# Reading a nanobody interface on a C40 family peptidase

The surface this nanobody covers combines a helical stretch, a neighbouring set of largely hydrophobic strand residues, and the loops around them. It belongs to the target, a C40 family peptidase from Acidobacteriota.

Target sequence: MIELYKRFLGLPYTWGGTSSFGYDCSGFTQMLVRRGGVQMPRDAQPQADWEGQQKVEKSGLQSGDLLYFGASAKKITHTGFYIGNGEFIHSTTSDMPVIQISRLDDEKWTKLLVGCRRWKR

Starting nanobody: QVQLVESGGGLVQAGGSLRLSCAASRSLSSFIFMGWYRQAPGKQRELVADIILGTLIFYADSVKGRFTIARDNAKNTAYLQMNSLKPEDTAVYYCNALLLTPYGEELWGQGTQVTVSS

Structure prediction before any mutation:
Amino acid sequence: MIELYKRFLGLPYTWGGTSSFGYDCSGFTQMLVRRGGVQMPRDAQPQADWEGQQKVEKSGLQSGDLLYFGASAKKITHTGFYIGNGEFIHSTTSDMPVIQISRLDDEKWTKLLVGCRRWKR
Amino acid sequence: QVQLVESGGGLVQAGGSLRLSCAASRSLSSFIFMGWYRQAPGKQRELVADIILGTLIFYADSVKGRFTIARDNAKNTAYLQMNSLKPEDTAVYYCNALLLTPYGEELWGQGTQVTVSS
């Protein structure tokens, strides 16, 4: 089924992928931060734990900060790139791997937010 | 179909200036990032300057203070102002962008040659 969706829509989804058309959540944020001259770890949990990012409070979010979602700070399952005004861009895995913009004040994302980080830039 | 069209390359003496243009067929707000790579003969392609989500600007260390990326939203055009050019800046310069769509189509211009003579 996943292969059929990828072929039909022309976009691959692969865990660990870094292609321009098939990023998972942490591959997408890694790619964006790399465009800012910084190389982060590939996976979301190592990214959130990485010393190249400082912790920031939700109230202090700025465009370019990274959001980490999960059951706890030690069980991160999703990440996104904050773009201001309560919005973030991410490559979601909920249905198909698609790039989309979501609101941080949507209750499903508010409940899952476990960390905010700012990479050195 | 979205296209990027580069212009402004050419031959210039060291110390001189050039301005590269990248005209897009859509509003610049349609791009997650838009920026410039270059590739010199025998070298790997390198990121030179980038604007991410219209707000985050990056420059490679080799061009900081000499190159400036700018935008003209009314003309859907990004610019790379290159000052104090050196022979080491000789390369093909490519405009590159990622569409803000569910599928994230990555776009490349065909490249424009910049040659800096000593």

Numbering is sequential along each chain and follows no antibody scheme. Every structure and effect described rests on a computed prediction of the interface, and nothing is measured.

At the start, binder I32 lies against target F28, L32, I89 and I99, while binder F33, Y37, L47, D50, I52 and N96 gather around the target's helical R35. Each design applies its swaps to the parent sequence, meaning the best one so far.

## 1. F58I/P102R

What happens with F58I/P102R, which changes CDR2 and CDR3 together? The modelled interface deteriorates sharply.

Binder F58 rests on target G36 and G37, whereas isoleucine reaches only G36. Binder P102 shares a backbone hydrogen bond with target I99, but arginine merely grazes that region. The nanobody shifts: its I53-region loop residue L53 gains target I89, while its I32 loses target L32 and its I52 loses target R35. These losses may explain the result, but neither swap can be singled out, and both are dropped.

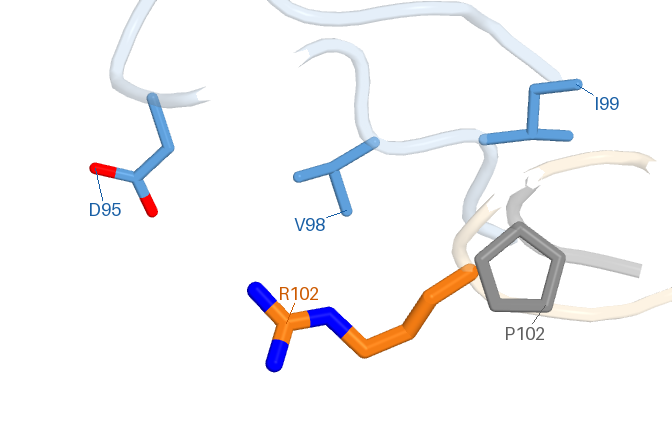
P102R near target D95, V98 and I99, with the old side chain gray, the new one orange and target residues blue. Dashes in these pictures mark polar contacts in a single prediction; only those that persist from model to model count as bonds in the text.

## 2. F58T/P102A

How do the same positions take the small side chains of F58T/P102A? Again the modelled interface deteriorates greatly.

Binder T58 touches target G36 and hydrogen-bonds to the backbone of target R35, giving up G37. Binder A102 keeps the backbone bond to target I99, yet the nanobody moves. That bond alone is evidently not enough, and the parent sequence stays.

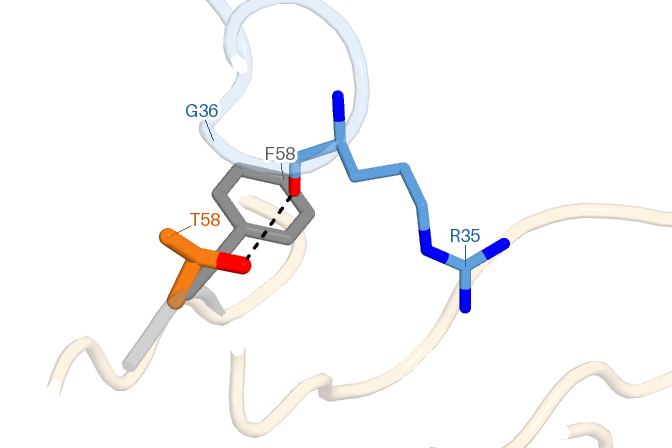
F58T beside target R35 and G36, with the old binder laid onto the new pose.

## 3. G35A/D50E

What if two binder residues each grow by one carbon, as in G35A/D50E? The result is a large deterioration of the modelled interface, and neither swap is kept.

In the parent sequence, CDR1's G35 lies just within reach of target R35, and CDR2's D50 forms a salt bridge with it. Glutamate preserves the charge, so crowding or altered geometry is a possible cause. The variant cannot be placed reliably, however, leaving its contacts unknown.

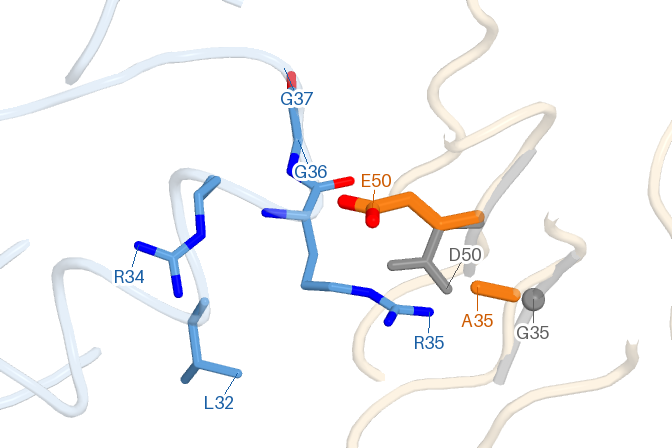
G35A/D50E laid onto the earlier design's pose, with target L32, R34, R35, G36 and G37.

## 4. F33Y

What does an added hydroxyl, F33Y, do in CDR1? On its own, it makes the modelled interface deteriorate steeply.

Binder F33 lies against target M31 and R35, and tyrosine retains only R35. As the nanobody moves, its I32 loses target I89 and I99 and its L47 loses target R35, although its L56 gains target W119. The polar tip probably fits poorly beside the methionine. F33 remains.

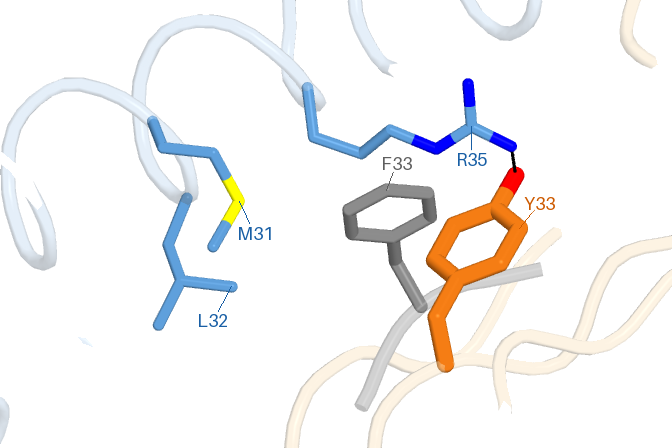
F33Y with target M31, L32 and R35.

## 5. N96K/L98V

How does the start of CDR3 respond to N96K/L98V? The modelled interface deteriorates badly, so the parent sequence stands.

Binder N96 hydrogen-bonds to target R35, and binder L98 brushes target M31. No dependable arrangement emerges for the variant. Lysine would bring a positive charge near the arginine, making repulsion plausible, but the shorter valine may also contribute.

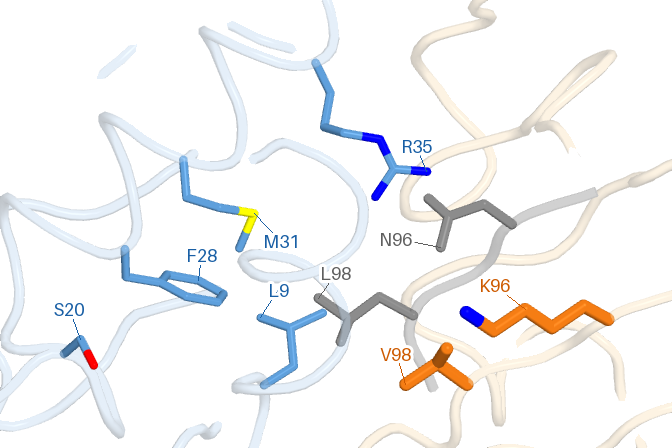
N96K/L98V with target L9, S20, F28, M31 and R35.

## 6. L56D/E106I

Suppose CDR2 gains an acid and CDR3 loses one: how does L56D/E106I fare? There is a severe deterioration in the modelled interface.

Binder L56 leans on the target's strand residue F81, while binder E106 has no consistent partner. The variant's position is uncertain. Aspartate is costly to strip of water beside an aromatic ring, which could be part of the reason. Both swaps are discarded.

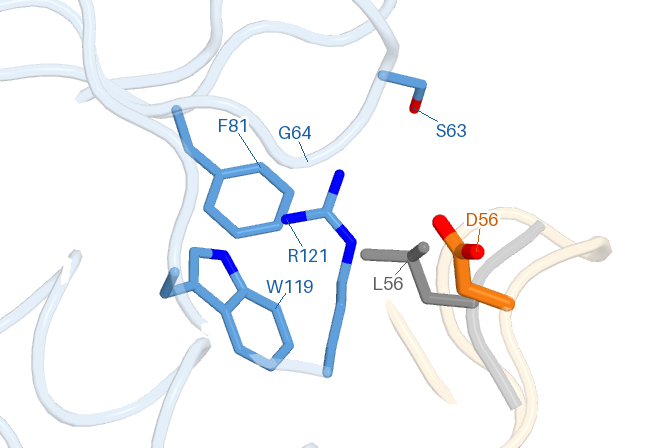
L56D laid onto the earlier design's pose, with target S63, G64, F81, W119 and R121.

## 7. Y103M

What follows when Y103M replaces a CDR3 ring with a flexible chain? The modelled interface is essentially unchanged.

Binder Y103 only skims target L9, F21, V98 and I99. Methionine is similarly loose against target S19 and I99, in a shifted complex. Neither side chain appears to contribute much here, and the parent sequence keeps its tyrosine.

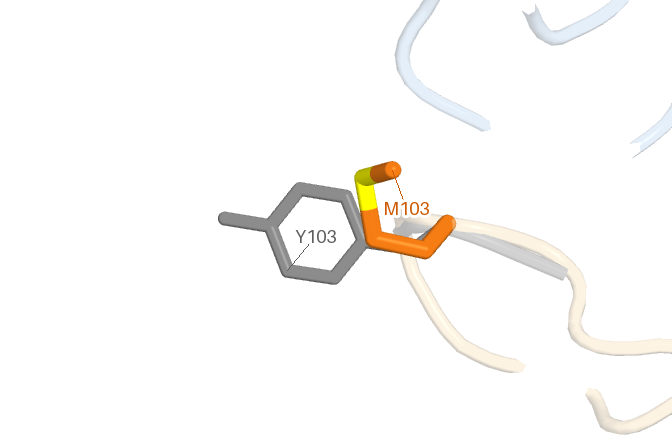
Y103M with the old binder laid onto the new pose and no target residue close enough to draw.

## 8. L53I

Does the position of a branch matter in CDR2, as tested by L53I? The modelled interface improves.

Both leucine and isoleucine sit against target F81 and I83, so the contacts do not explain the gain. Branching nearer the backbone might fit these hydrophobic strand residues more closely or steady the loop. L53I enters the parent sequence.

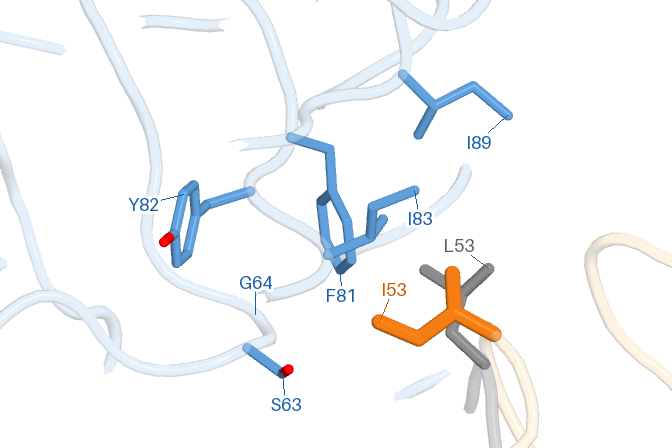
L53I with target S63, G64, F81, Y82, I83 and I89.

## 9. G104D

What comes of giving a CDR3 glycine a side chain, with G104D? The modelled interface deteriorates heavily.

Binder G104 makes only glancing contact with target S20 and I99, and the variant has no trustworthy placement. Glycine fits tight spaces and allows unusual backbone angles, so aspartate might crowd the site or distort the loop. The glycine stays.

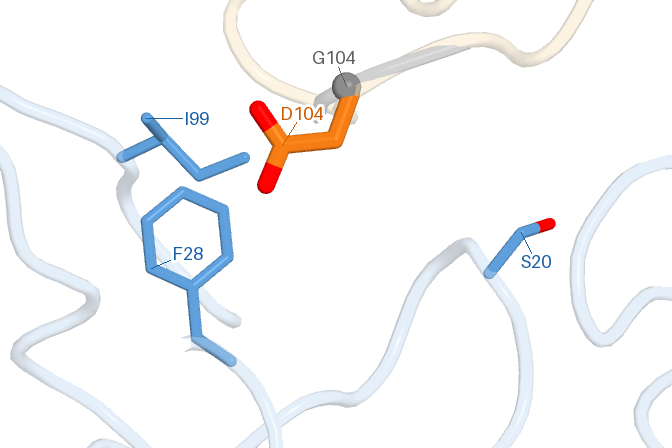
G104D laid onto the earlier design's pose, with target S20, F28 and I99.

## 10. Y103R/E106W

How does CDR3 handle the new charge and bulk of Y103R/E106W? A large deterioration of the modelled interface follows.

In the current parent sequence, Y103 rests against target M96, whereas arginine only brushes target S20 and F21. Binder E106 lightly touches target L9 and R35, and tryptophan settles on target M31 as the complex shifts. That new hydrophobic contact apparently cannot offset the other changes, and neither swap is retained.

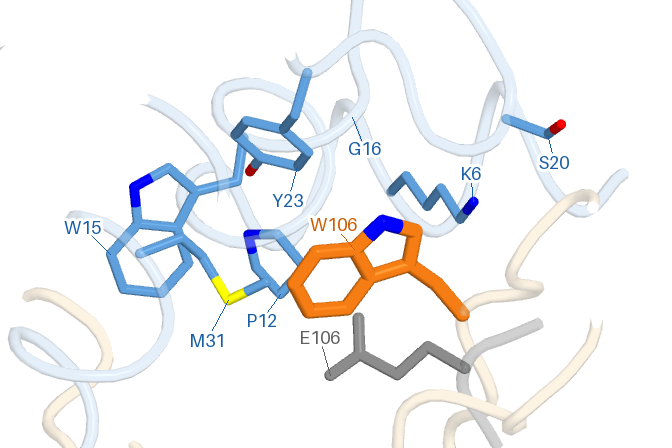
E106W with target K6, P12, W15, G16, S20, Y23 and M31.

## 11. D50M/L98M

What do methionines in CDR2 and CDR3 bring, in D50M/L98M? With this pair, the modelled interface improves.

Binder M50 still lies along target R35 but cannot form aspartate's salt bridge, and binder E106 now forms one with that arginine instead. Binder M98 contacts target M31, as leucine does in the parent sequence, while binder Y103 loses target M96. Flexible nonpolar chains may suit this helix when another residue answers its charge. The swaps are not tested separately, and both carry forward.

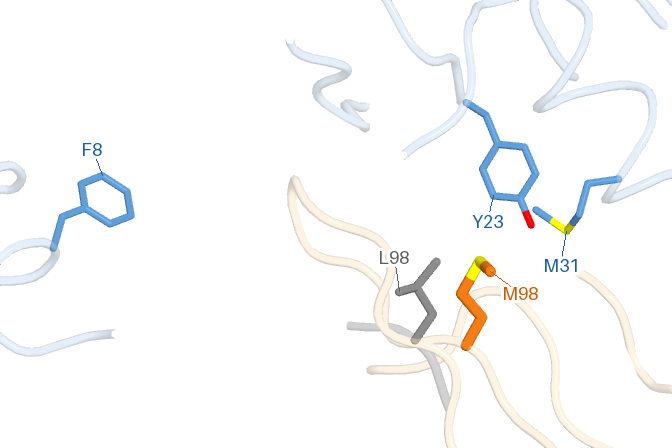
L98M with target F8, Y23 and M31.

## 12. F33E/L56V

Where does F33E/L56V lead, with an acid in CDR1 and a shorter chain in CDR2? The modelled interface deteriorates drastically.

Binder F33 here covers target M31, L32 and R35, and binder L56 meets target F81. The variant finds no reliable position. Glutamate could in principle pair with arginine, but it is probably a poor substitute for a ring on this partly hydrophobic patch. Valine may also fall short of its partner. The parent sequence holds.

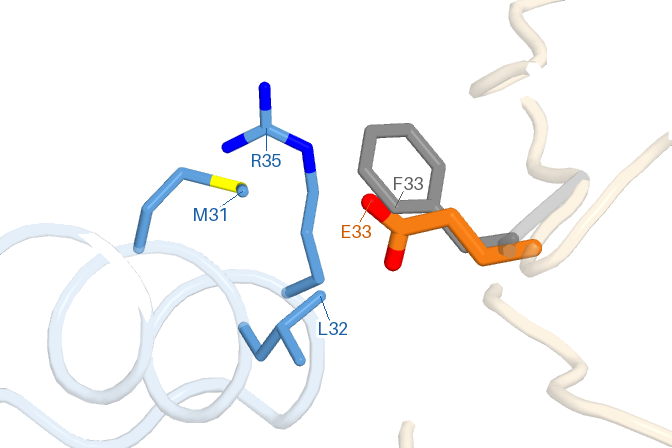
F33E laid onto the earlier design's pose, with target M31, L32 and R35.

## 13. I52L/F58Y

What is the effect of two conservative CDR2 swaps, I52L/F58Y? They bring an improvement in the modelled interface.

Binder L52 keeps target R35 and F81 and adds L32, while binder Y58 covers target G36 and G37 as phenylalanine does. Nearby, binder I53 gains target I89, binder L56 gains target W119, and the backbone of binder G54 hydrogen-bonds to target S63. The whole loop seems to seat more fully, though neither swap can claim that alone. Both join the parent sequence.

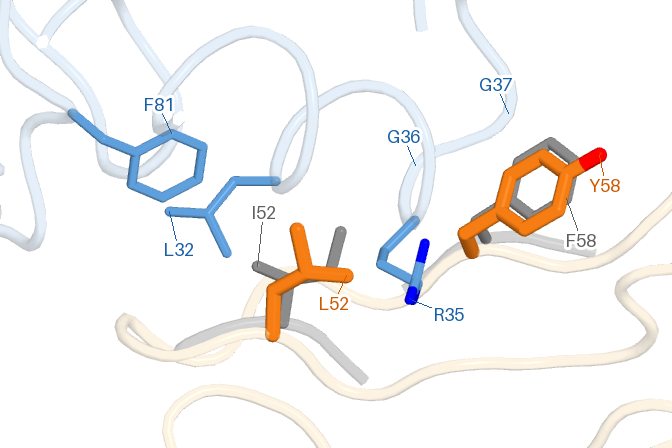
I52L/F58Y with target L32, R35, G36, G37 and F81.

## 14. Y58N

What if Y58N turns that CDR2 ring into a small amide? The modelled interface holds about level.

Asparagine keeps target G36, loses G37 and hydrogen-bonds to the backbone of R35. Binder Y37, in the framework, also loses its packing against that arginine. The polar bond may compensate for the lost surface, suggesting that a ring is optional in this setting. The parent sequence retains Y58.

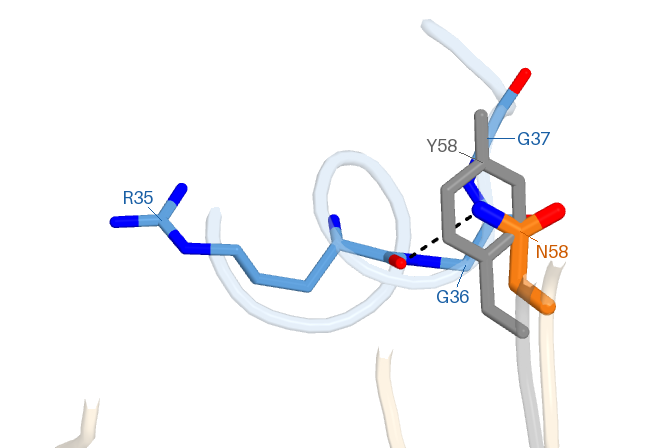
Y58N with target R35, G36 and G37.

## 15. N96S/G104Y

How does N96S/G104Y fare, shrinking one CDR3 residue and enlarging another? The modelled interface deteriorates by a wide margin, and the pair is set aside.

By now binder N96 only grazes target R35, as binder G104 does target I99. The variant's placement is too uncertain to read. Together with G104D, this hints that the loop needs its glycine, although serine's share is unknown.

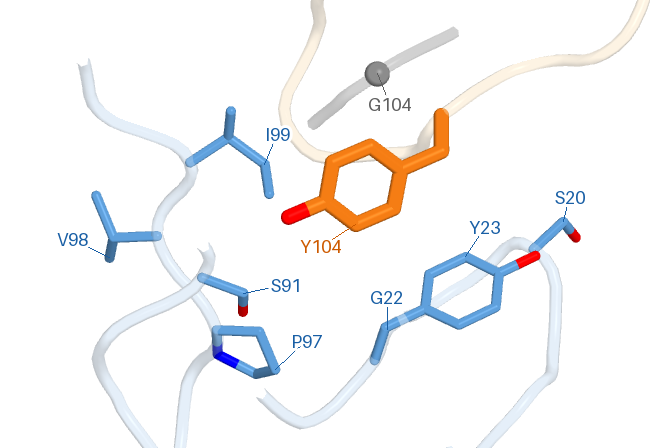
G104Y with target S20, G22, Y23, S91, P97, V98 and I99.

## 16. P102Y

What happens when P102Y exchanges CDR3's proline for an aromatic residue? The modelled interface neither improves nor deteriorates appreciably.

Tyrosine preserves the backbone hydrogen bond to target I99 and adds contact with target Y5 and V98. Perhaps that extra surface is balanced by the loss of proline's rigidity. Proline appears replaceable, but it stays in the parent sequence.

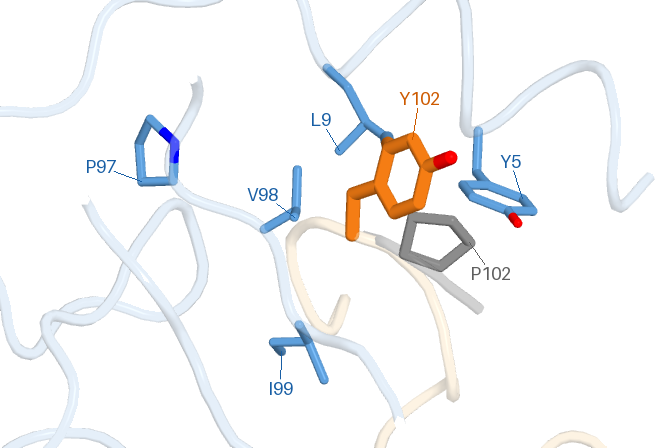
P102Y with target Y5, L9, P97, V98 and I99.

## 17. F33S/E105M

What does F33S/E105M do across CDR1 and CDR3? The modelled interface deteriorates strongly.

Binder S33 hydrogen-bonds to target R35 but gives up the ring's packing against M31 and R35. Binder position 105 remains peripheral, skimming target W15 instead of T18. In the shifted complex, binder I32 loses target F28 and binder Y37 lets go of target R35, although binder I53 and M98 gain target S63 and R35, respectively. Losing the ring is the likelier cause, given the other swaps at that position, but this design does not isolate it. Neither swap is adopted.

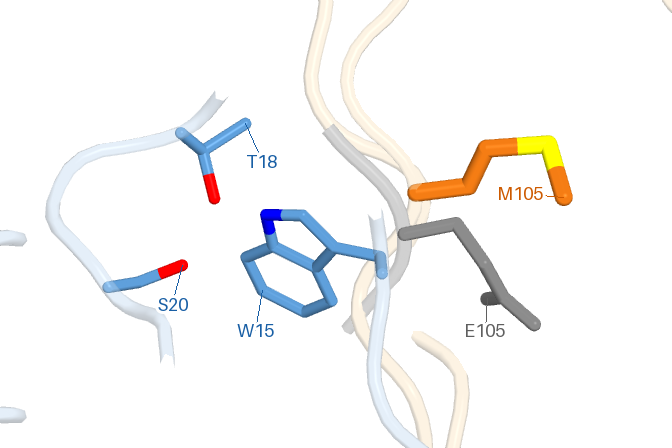
E105M with target W15, T18 and S20.

## What this target wants from a binder

The best design is number 13, carrying D50M/I52L/L53I/F58Y/L98M. Its modelled interface is greatly improved over the start and is predicted with confidence.

Final nanobody: QVQLVESGGGLVQAGGSLRLSCAASRSLSSFIFMGWYRQAPGKQRELVAMILIGTLIYYADSVKGRFTIARDNAKNTAYLQMNSLKPEDTAVYYCNAMLLTPYGEELWGQGTQVTVSS

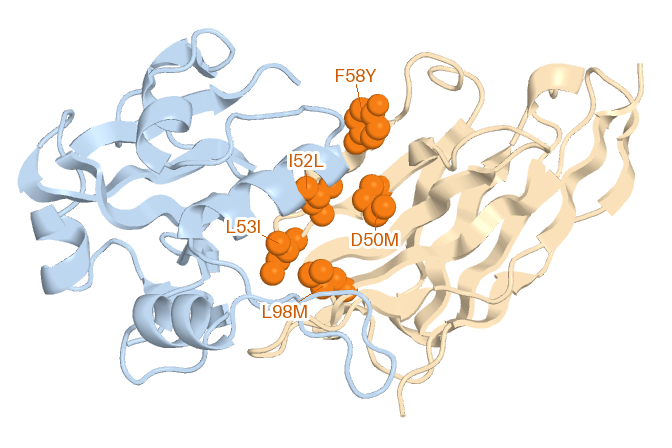
The whole final complex, with the target pale blue, the binder pale orange and side chains that differ from the start as orange spheres.

Around target R35, the predictions favor a largely nonpolar enclosure of binder F33, L47, M50 and L52, with a hydrogen bond from binder Y37 and a salt bridge from binder E106. Binder F33 and M98 cover target M31. Binder Y58 lies over target G36 and G37, though asparagine serves about as well.

On the strands, they favor branched hydrophobic side chains: binder I32 against target I89 and I99 and the adjoining helix, binder I53 against target I83 and I89, binder L56 against target W119, and binder L100 against target I101. Binder position 102 supplies a backbone hydrogen bond to target I99, with either proline or tyrosine.

The clearest things to avoid in the binder are a hydroxyl on F33 and an aspartate in place of G104. Paired swaps also caution, less directly, against other polar residues at 33, bulk at 104, an acid at 56 and a positive charge at 96. Overall, the predictions favor refining hydrophobic fit while keeping polar partners for the target's R35.